Nanobody design against the Siovirus terminase small subunit

A helical serine stood out at this site on the Siovirus terminase small subunit, with three consecutive residues of the starting nanobody gathered around it. All structures and effects described here came from structure prediction, and binding was never measured.

Target sequence: MAKKPSKMWFYETTLPDTRNEFTNYSLKKKDHKVGDKTYLSLHKIYIDMEDPTEYEFALSVFGDFSVWENLCNLSWFKVHHQQMKKELMLKLKARTIRGMINDLEEGKASYNAQKYLADAGYLEGNDKKRGRPSKEELDGVLKEAARNEADTKDDATRIGLIN

Starting nanobody: QVKLQQSGGGLVQPGGSLRLSCAASESVGSNFIAGWYRQAPGNQRELVATIFTTGYATYADSVKGRFTISRDNAKNTVYLQMNNLEPGDTAVYYCNLRVYIGGPDTEDYWGQGTQVTVSS

Structure prediction before any mutation:
């Protein structure tokens, strides 16, 4: 018998008469229960494992990294992969920004971390007098128009100086 | 054929604890996903907890914070530690192993079930 196609692994890509013991996951963002069976949300597992390399995620869930790679190359699955990847990256970014803000509030933040937070607009309430407290000190380092959300690599290099 | 032997159930008072064990009759290696299910009379079977090959675990909302799934690959055994038991936890508990047999495909094994009764 030929190996069964990857659509068989998900509740949403099967019909009742094609579901079997290999149909164990859901494409929904939450676990999906039907009768006696729970279809675990792949999206939820991906977000909770917090593995941006996807290597341990793929081994854990599919037993083989190449299986995951092949699935991600399928046109019908790409939108799901893109959604979970985007959400994970935002989750990790949010945690980092929160940590930097906490460090600032405790008097632990480096000058470069304060400059990054101010330039990216995360410190509006803390940088109230000028709105651009880094103007005098950032003009030689960062670009004004390009430094917002689009300037993440340069900001990542500066943040690396504090961590 | 791999058989799963369960143990550790019984009668306990509310607020008590039990530890369920599920041991495979032969080595299945480390490349498996395990789960605990429960079924009370007249109800559908409910997934309680899952542990993946890397040790990542998930729980039903009704048991989060009270139950812990764990695994000992050297002993081919999966455990469910159940704390702060409530009468609503009364059920037959089943363990399940999904052992990878090639790529994404698994071979499923089920334990015989063990009764857990929470009653004063």
């Amino acid at each position: 018998m030929a190996k069964k196609p990857s659509k068989m692994w998900f509740y949403e890509t099967t019909l009742p008469d094609t579901r079997n013991e290999f149909t164990n996951y859901s494409l929904k963002k939450k676990d999906h229960k039907v009768g006696d069976k729970t279809y675990l949300s792949l999206h939820k597992i991906y977000i909770d494992m917090e593995d941006p390399t996807e290597y341990e995620f793929a081994l854990s869930v599919f037993g083989d990294f190449s299986v995951w790679e092949n699935l991600c190359n399928l046109s019908w699955f790409k939108v799901h992969h893109q959604q979970m990847k985007k959400e994970l990256m935002l989750k990790l970014k949010a945690r980092t920004i929160r940590g930097m803000i906490n460090d600032l509030e405790e008097g632990k933040a480096s000058y470069n971390a304060q400059k990054y937070l101010a330039d990216a607009g995360y410190l509006e309430g803390n940088d109230k007098k000028r709105g651009r407290p880094s103007k005098e000190e950032l003009d030689g380092v960062l670009k004004e128009a390009a430094r917002n959300e689009a300037d993440t690599k340069d900001d990542a290099t500066r943040i690396g100086l504090i961590n | 054929q791999v058989k799963l032997q369960q143990s550790g159930g019984g009668l306990v008072q509310p607020g008590g604890s039990l530890r369920l064990s599920c041991a495979a009759s032969e080595s299945v290696g480390s490349n498996f996903i395990a789960g605990w299910y429960r079924q009370a009379p007249g109800n559908q079977r409910e997934l309680v907890a899952t542990i993946f090959t890397t040790g990542y675990a998930t729980y039903a909302d009704s048991v989060k914070g009270r139950f812990t799934i764990s695994r000992d690959n050297a002993k081919n055994t999966v455990y469910l530690q159940m704390n702060n038991l409530e009468p609503g936890d009364t059920a037959v508990y089943y363990c399940n192993l999904r052992v990878y047999i090639g790529g994404p495909d698994t071979e499923d094994y089920w334990g015989q079930g063990t009764q857990v009764t929470v009653s004063s």

That serine was the target's Ser60, touched by Phe52, Thr53 and Thr54 of CDR2 (nanobody numbering is sequential). Each step mutated the parent, the best design so far, and was compared with it.

Step 1. I33S and G102S replaced Ile33 in CDR1, which grazed the target's Tyr25, Ser60 and Val61, and Gly102 in CDR3, which had no stable contact. The variant was predicted to bind worse and was dropped. It could not be placed reliably, and such sparse original contacts did not explain why.

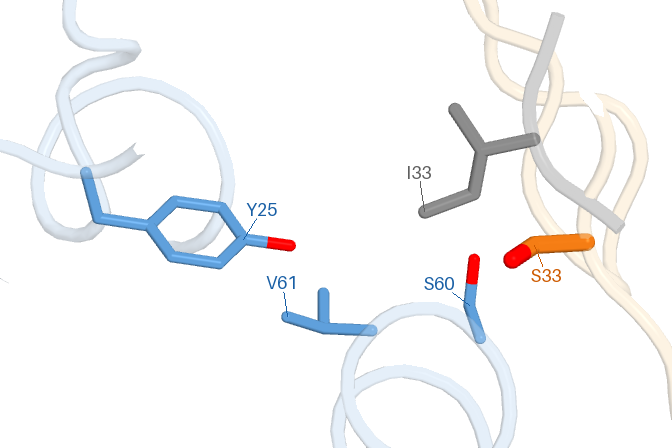
I33S beside the target's Tyr25, Ser60 and Val61, with the old side chain gray, the new one orange and target residues blue. Throughout, dashed lines are the polar contacts of just the one model drawn; a bond that most other predictions lack is treated as absent in the text.

Step 2. T54N and Y100D changed two hydrogen-bonding residues. Thr54 bonded to the target's Ser60, while Tyr100 in CDR3 bonded to the Val61 backbone and lay against Phe62 and Gly63. The pair was predicted to impair binding severely and was discarded. No dependable pose emerged; a carboxylate may have suited that nonpolar patch poorly, although Asn54 could also have been responsible.

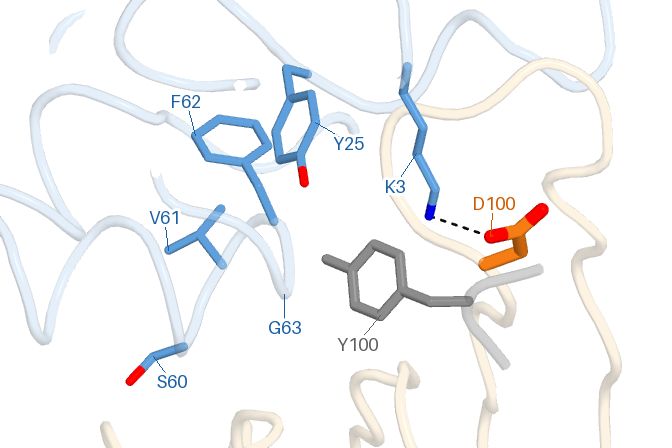
Y100D near the target's Val61, Phe62 and Gly63.

Step 3. Y56V came with R98H. Tyr56 in CDR2 rested on the target's Ile45, Asp48 and Met49 and hydrogen-bonded to Asp48; Arg98 in CDR3 only brushed Asn24 and Tyr25. The modelled interface deteriorated sharply, so the parent stayed. The variant's placement was uncertain, perhaps because valine could not cover the helix face as the ring had.

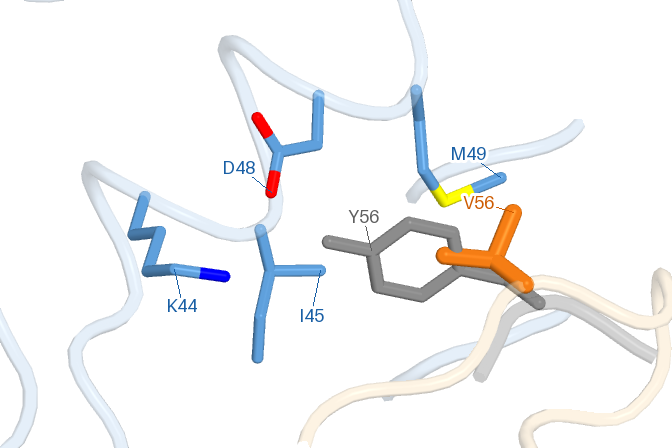
Y56V with the target's Ile45, Asp48 and Met49.

Step 4. F52M and G102Y altered Phe52, which nestled against the target's Leu40, Ile45, Ser60 and Val61, and the contact-free Gly102. Predicted binding was much worse, and neither was kept. The complex was poorly defined. Methionine's flexibility or tyrosine's bulk in place of a loop glycine could have been the cause.

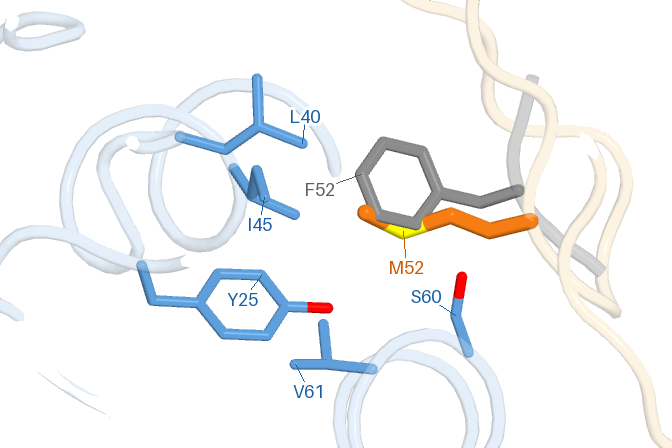
F52M among the target's Leu40, Ile45, Ser60 and Val61.

Step 5. F52M and Y56M exchanged both CDR2 rings flanking the target's Ile45 for methionine. This was predicted to be very harmful and was rejected. With no trustworthy pose to inspect, one possible reading was that two flexible chains defined the surface too loosely, despite being hydrophobic.

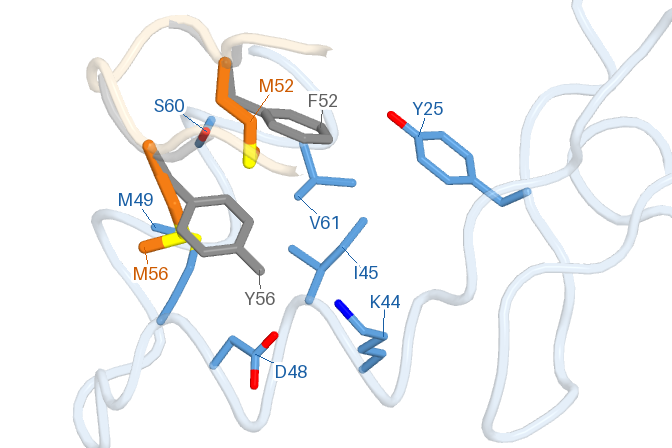
F52M and Y56M, laid onto the parent's pose, near the target's Ile45, Met49 and Val61.

Step 6. D105W and T106I put hydrophobic side chains at two CDR3 positions that lacked lasting contacts. They were predicted to be harmless but no real help, and the parent was retained. Trp105 leaned on the target's Lys4, and Ile106 skimmed Glu21, Phe22 and Asn24. Backbone hydrogen bonds appeared elsewhere while the binder's Phe52 lost touch with Leu40, so gains and losses may have cancelled.

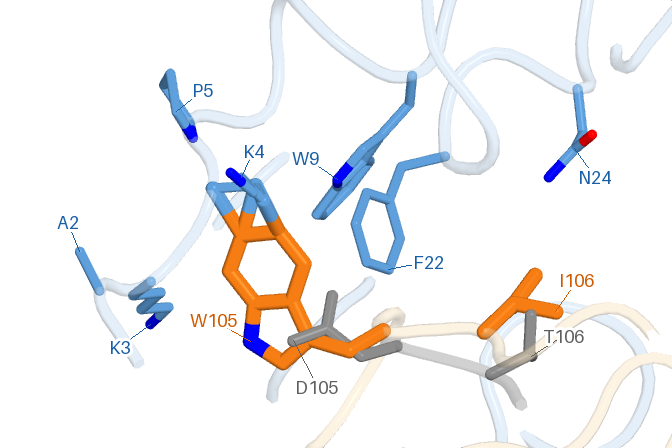
D105W and T106I near the target's Lys4, Phe22 and Asn24.

Step 7. Y56D and Y100K placed charges where tyrosines had met the target's Ile45, Asp48 and Met49, and its Val61, Phe62 and Gly63, respectively. The variant was predicted to bind far worse and was set aside. It had no reliable pose. Asp56 might have been repelled by Asp48, and both charges would have faced largely nonpolar surface.

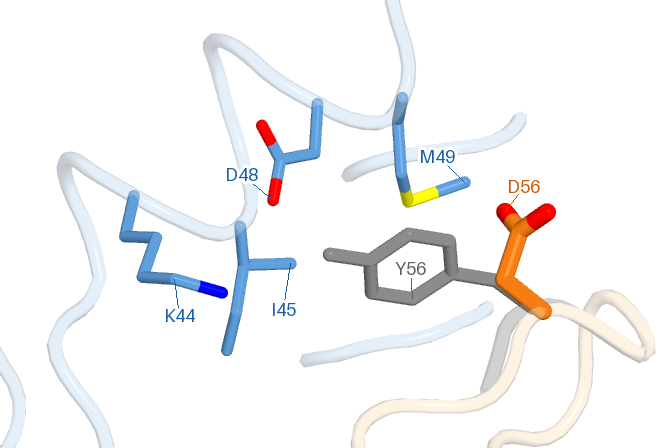
Y56D, laid onto the parent's pose, beside the target's Ile45, Asp48 and Met49.

Step 8. G103F added a ring at a CDR3 glycine that lay just within reach of the target's Phe62 and Val67. It was predicted to improve binding greatly, and the variant became the parent. Phe103 settled against Trp9, Tyr25, Phe62 and Val67, probably filling a hydrophobic pocket that glycine had left empty. The pose shifted: the binder's Thr53 and Thr54 engaged Leu59, Pro104 moved from Val67 to Phe22, and Tyr100 stopped packing against Phe62 and Gly63.

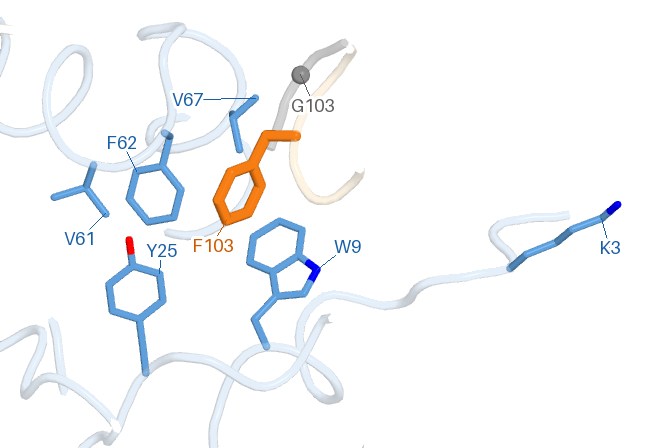
G103F with the target's Trp9, Tyr25, Phe62 and Val67.

Step 9. I33L and T58L changed Ile33, still at the fringe of the target's Tyr25, Ser60 and Val61, and Thr58 in CDR2, which hydrogen-bonded to Lys44. The modelled interface deteriorated, and both were dropped. Leu58 reached Leu40 and Ile45, Leu33 grazed only Tyr25, and the binder's Thr54 left Leu59. The new packing, and a new bond from Tyr100 to the Ser60 backbone, apparently did not repay the losses.

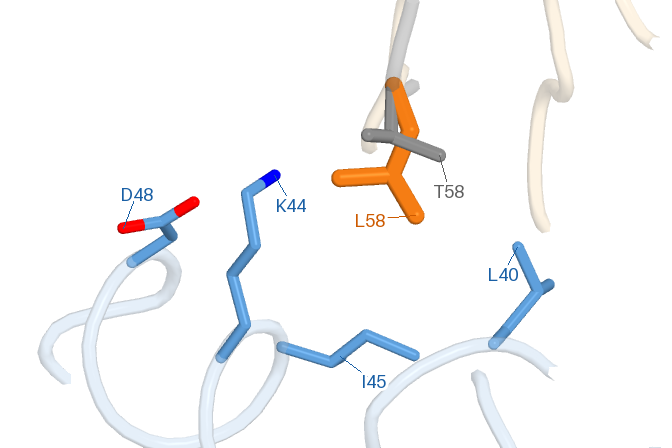
T58L near the target's Leu40, Lys44 and Ile45.

Step 10. Y56F removed the hydroxyl that bonded to the target's Asp48, and R98Q replaced an arginine now resting on Asn24. The variant was predicted to bind better and took over as parent. Phe56 still covered Ile45, Asp48 and Met49, while Gln98 made no consistent contact. The ring thus seemed to matter more than its hydrogen bond, though the gain could not be assigned to either mutation.

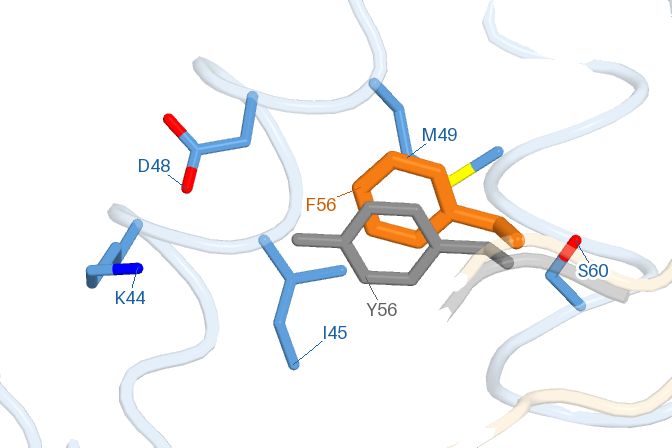
Y56F against the target's Ile45, Asp48 and Met49.

Step 11. F52E and D105I replaced Phe52, which touched the target's Ile45, Ser60 and Val61, and Asp105, now against Phe22. Together they were predicted to be highly harmful and were not kept. No pose could be trusted. Burying glutamate near Ile45 and Val61 was a plausible cost, particularly as position 105 had earlier tolerated a hydrophobic residue.

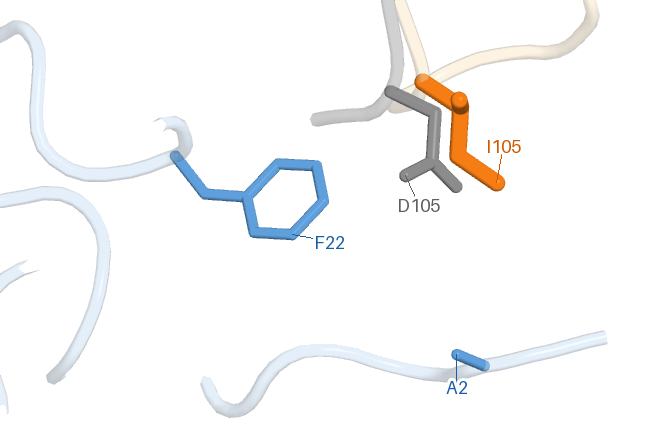
D105I, laid onto the parent's pose, near the target's Ala2 and Phe22.

Step 12. Y100V and P104W altered Tyr100, still bonded to the target's Val61 backbone, and Pro104, which sat against Lys4, Trp9 and Phe22. Predicted binding fell steeply, leaving the parent in place. The variant's position was unresolved. Swapping a rigid proline for a large indole may have disturbed the loop carrying Phe103, but Val100 could have contributed.

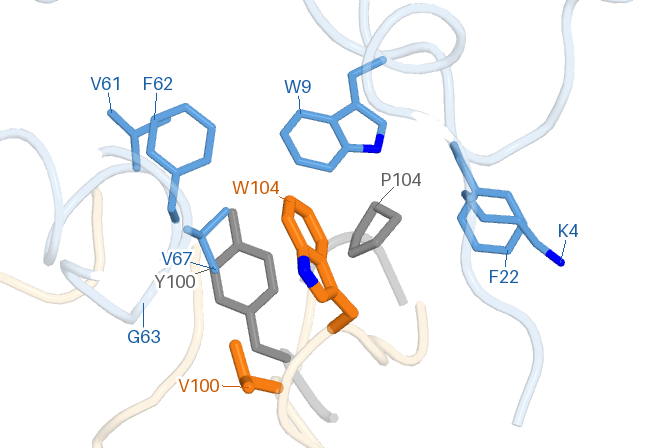
P104W and Y100V, laid onto the parent's pose, with the target's Trp9, Phe22 and Val61.

Step 13. F56L and D105G changed the ring on the target's Ile45, Asp48 and Met49 and the aspartate on Phe22. They were predicted to impair binding heavily and were discarded. The pose shifted, with Leu56 on Met49 and Glu56 and Gly105 merely skirting Glu21, Phe22 and Asn24. The binder's framework residues Gln44 and Arg45 lost their hold on Gly35 and Asp36, and Arg45 approached the like-charged Lys33. Losing the ring may have let the nanobody slide.

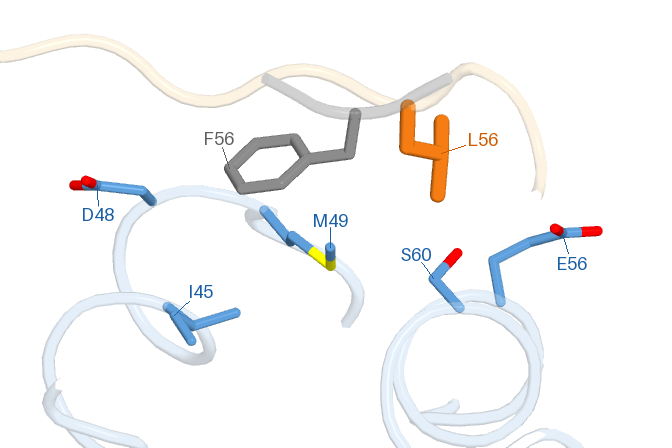
F56L near the target's Ile45, Met49 and Glu56.

Step 14. F52L and Y100I substituted aliphatic residues for Phe52, on the target's Ile45, Ser60 and Val61, and Tyr100, bonded to the Val61 backbone. The modelled interface improved, making this the new parent. Leu52 packed only against Ser60, Ile100 lightly touched Val61, Phe62 and Gly63, and the binder's Thr54 gained contact with Glu56. These thinner contacts did not explain the gain, but neither ring was evidently essential.

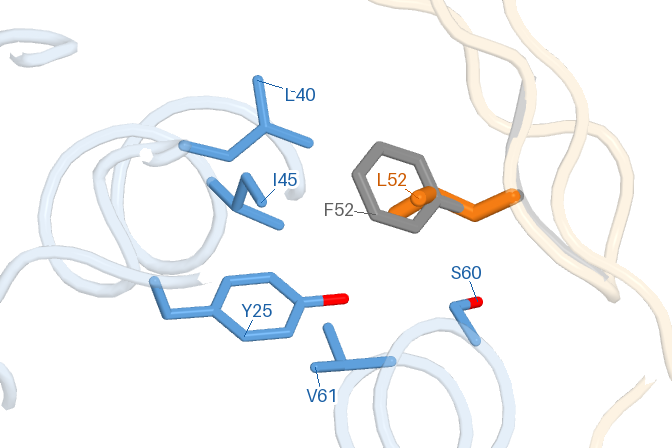
F52L with the target's Ile45, Ser60 and Val61.

Step 15. I33V and P104Y shortened Ile33, at the edge of the target's Tyr25, Ser60 and Val61, and replaced the proline against Lys4, Trp9 and Phe22. The variant was predicted to bind much worse and was rejected. Its pose was unreliable, which again suggested that an aromatic residue fitted position 104 poorly, although Val33 was not tested alone.

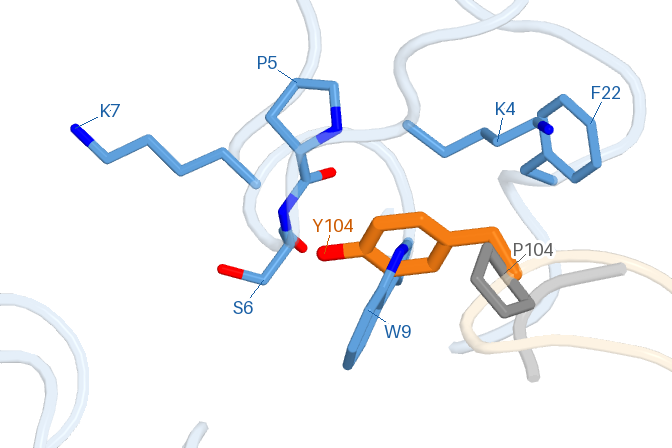
P104Y, laid onto the parent's pose, near the target's Lys4, Trp9 and Phe22.

The best design came from step 14 and carried F52L, Y56F, R98Q, Y100I and G103F. It was predicted to bind far better than the start, with a confidently modelled interface.

Final nanobody: QVKLQQSGGGLVQPGGSLRLSCAASESVGSNFIAGWYRQAPGNQRELVATILTTGFATYADSVKGRFTISRDNAKNTVYLQMNNLEPGDTAVYYCNLQVIIGFPDTEDYWGQGTQVTVSS

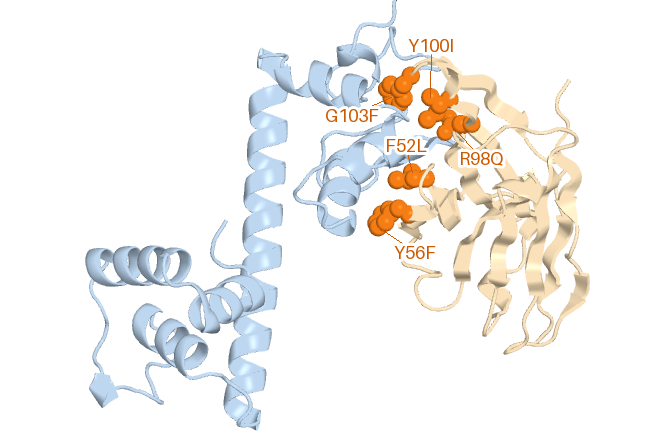
The whole final complex, with the target pale blue, the binder pale orange and side chains differing from the start as orange spheres.

The predictions most clearly favored phenylalanine at binder position 103, among the target's Trp9, Tyr25, Phe62 and Val67; this was the only mutation tested alone. Beside it, the preferred design kept Pro104 against Trp9 and Phe22, and Asp105 in a salt bridge with Lys4. In CDR2, the predictions favored an aromatic ring at 56 over Asp48 and Met49, with Thr53 and Thr54 hydrogen-bonding around Ser60. Leucine at 52 and isoleucine at 100 worked as a pair, though methionine and valine, respectively, appeared only in poorer variants. Framework Gln44, Arg45 and Leu47 added contacts along the target's Lys33 to Leu40. On the evidence of paired mutations, the predictions argued against charges at 52, 56 or 100, nonaromatic residues at 56, aromatic residues at 104, and replacing Ile33 or Gly102.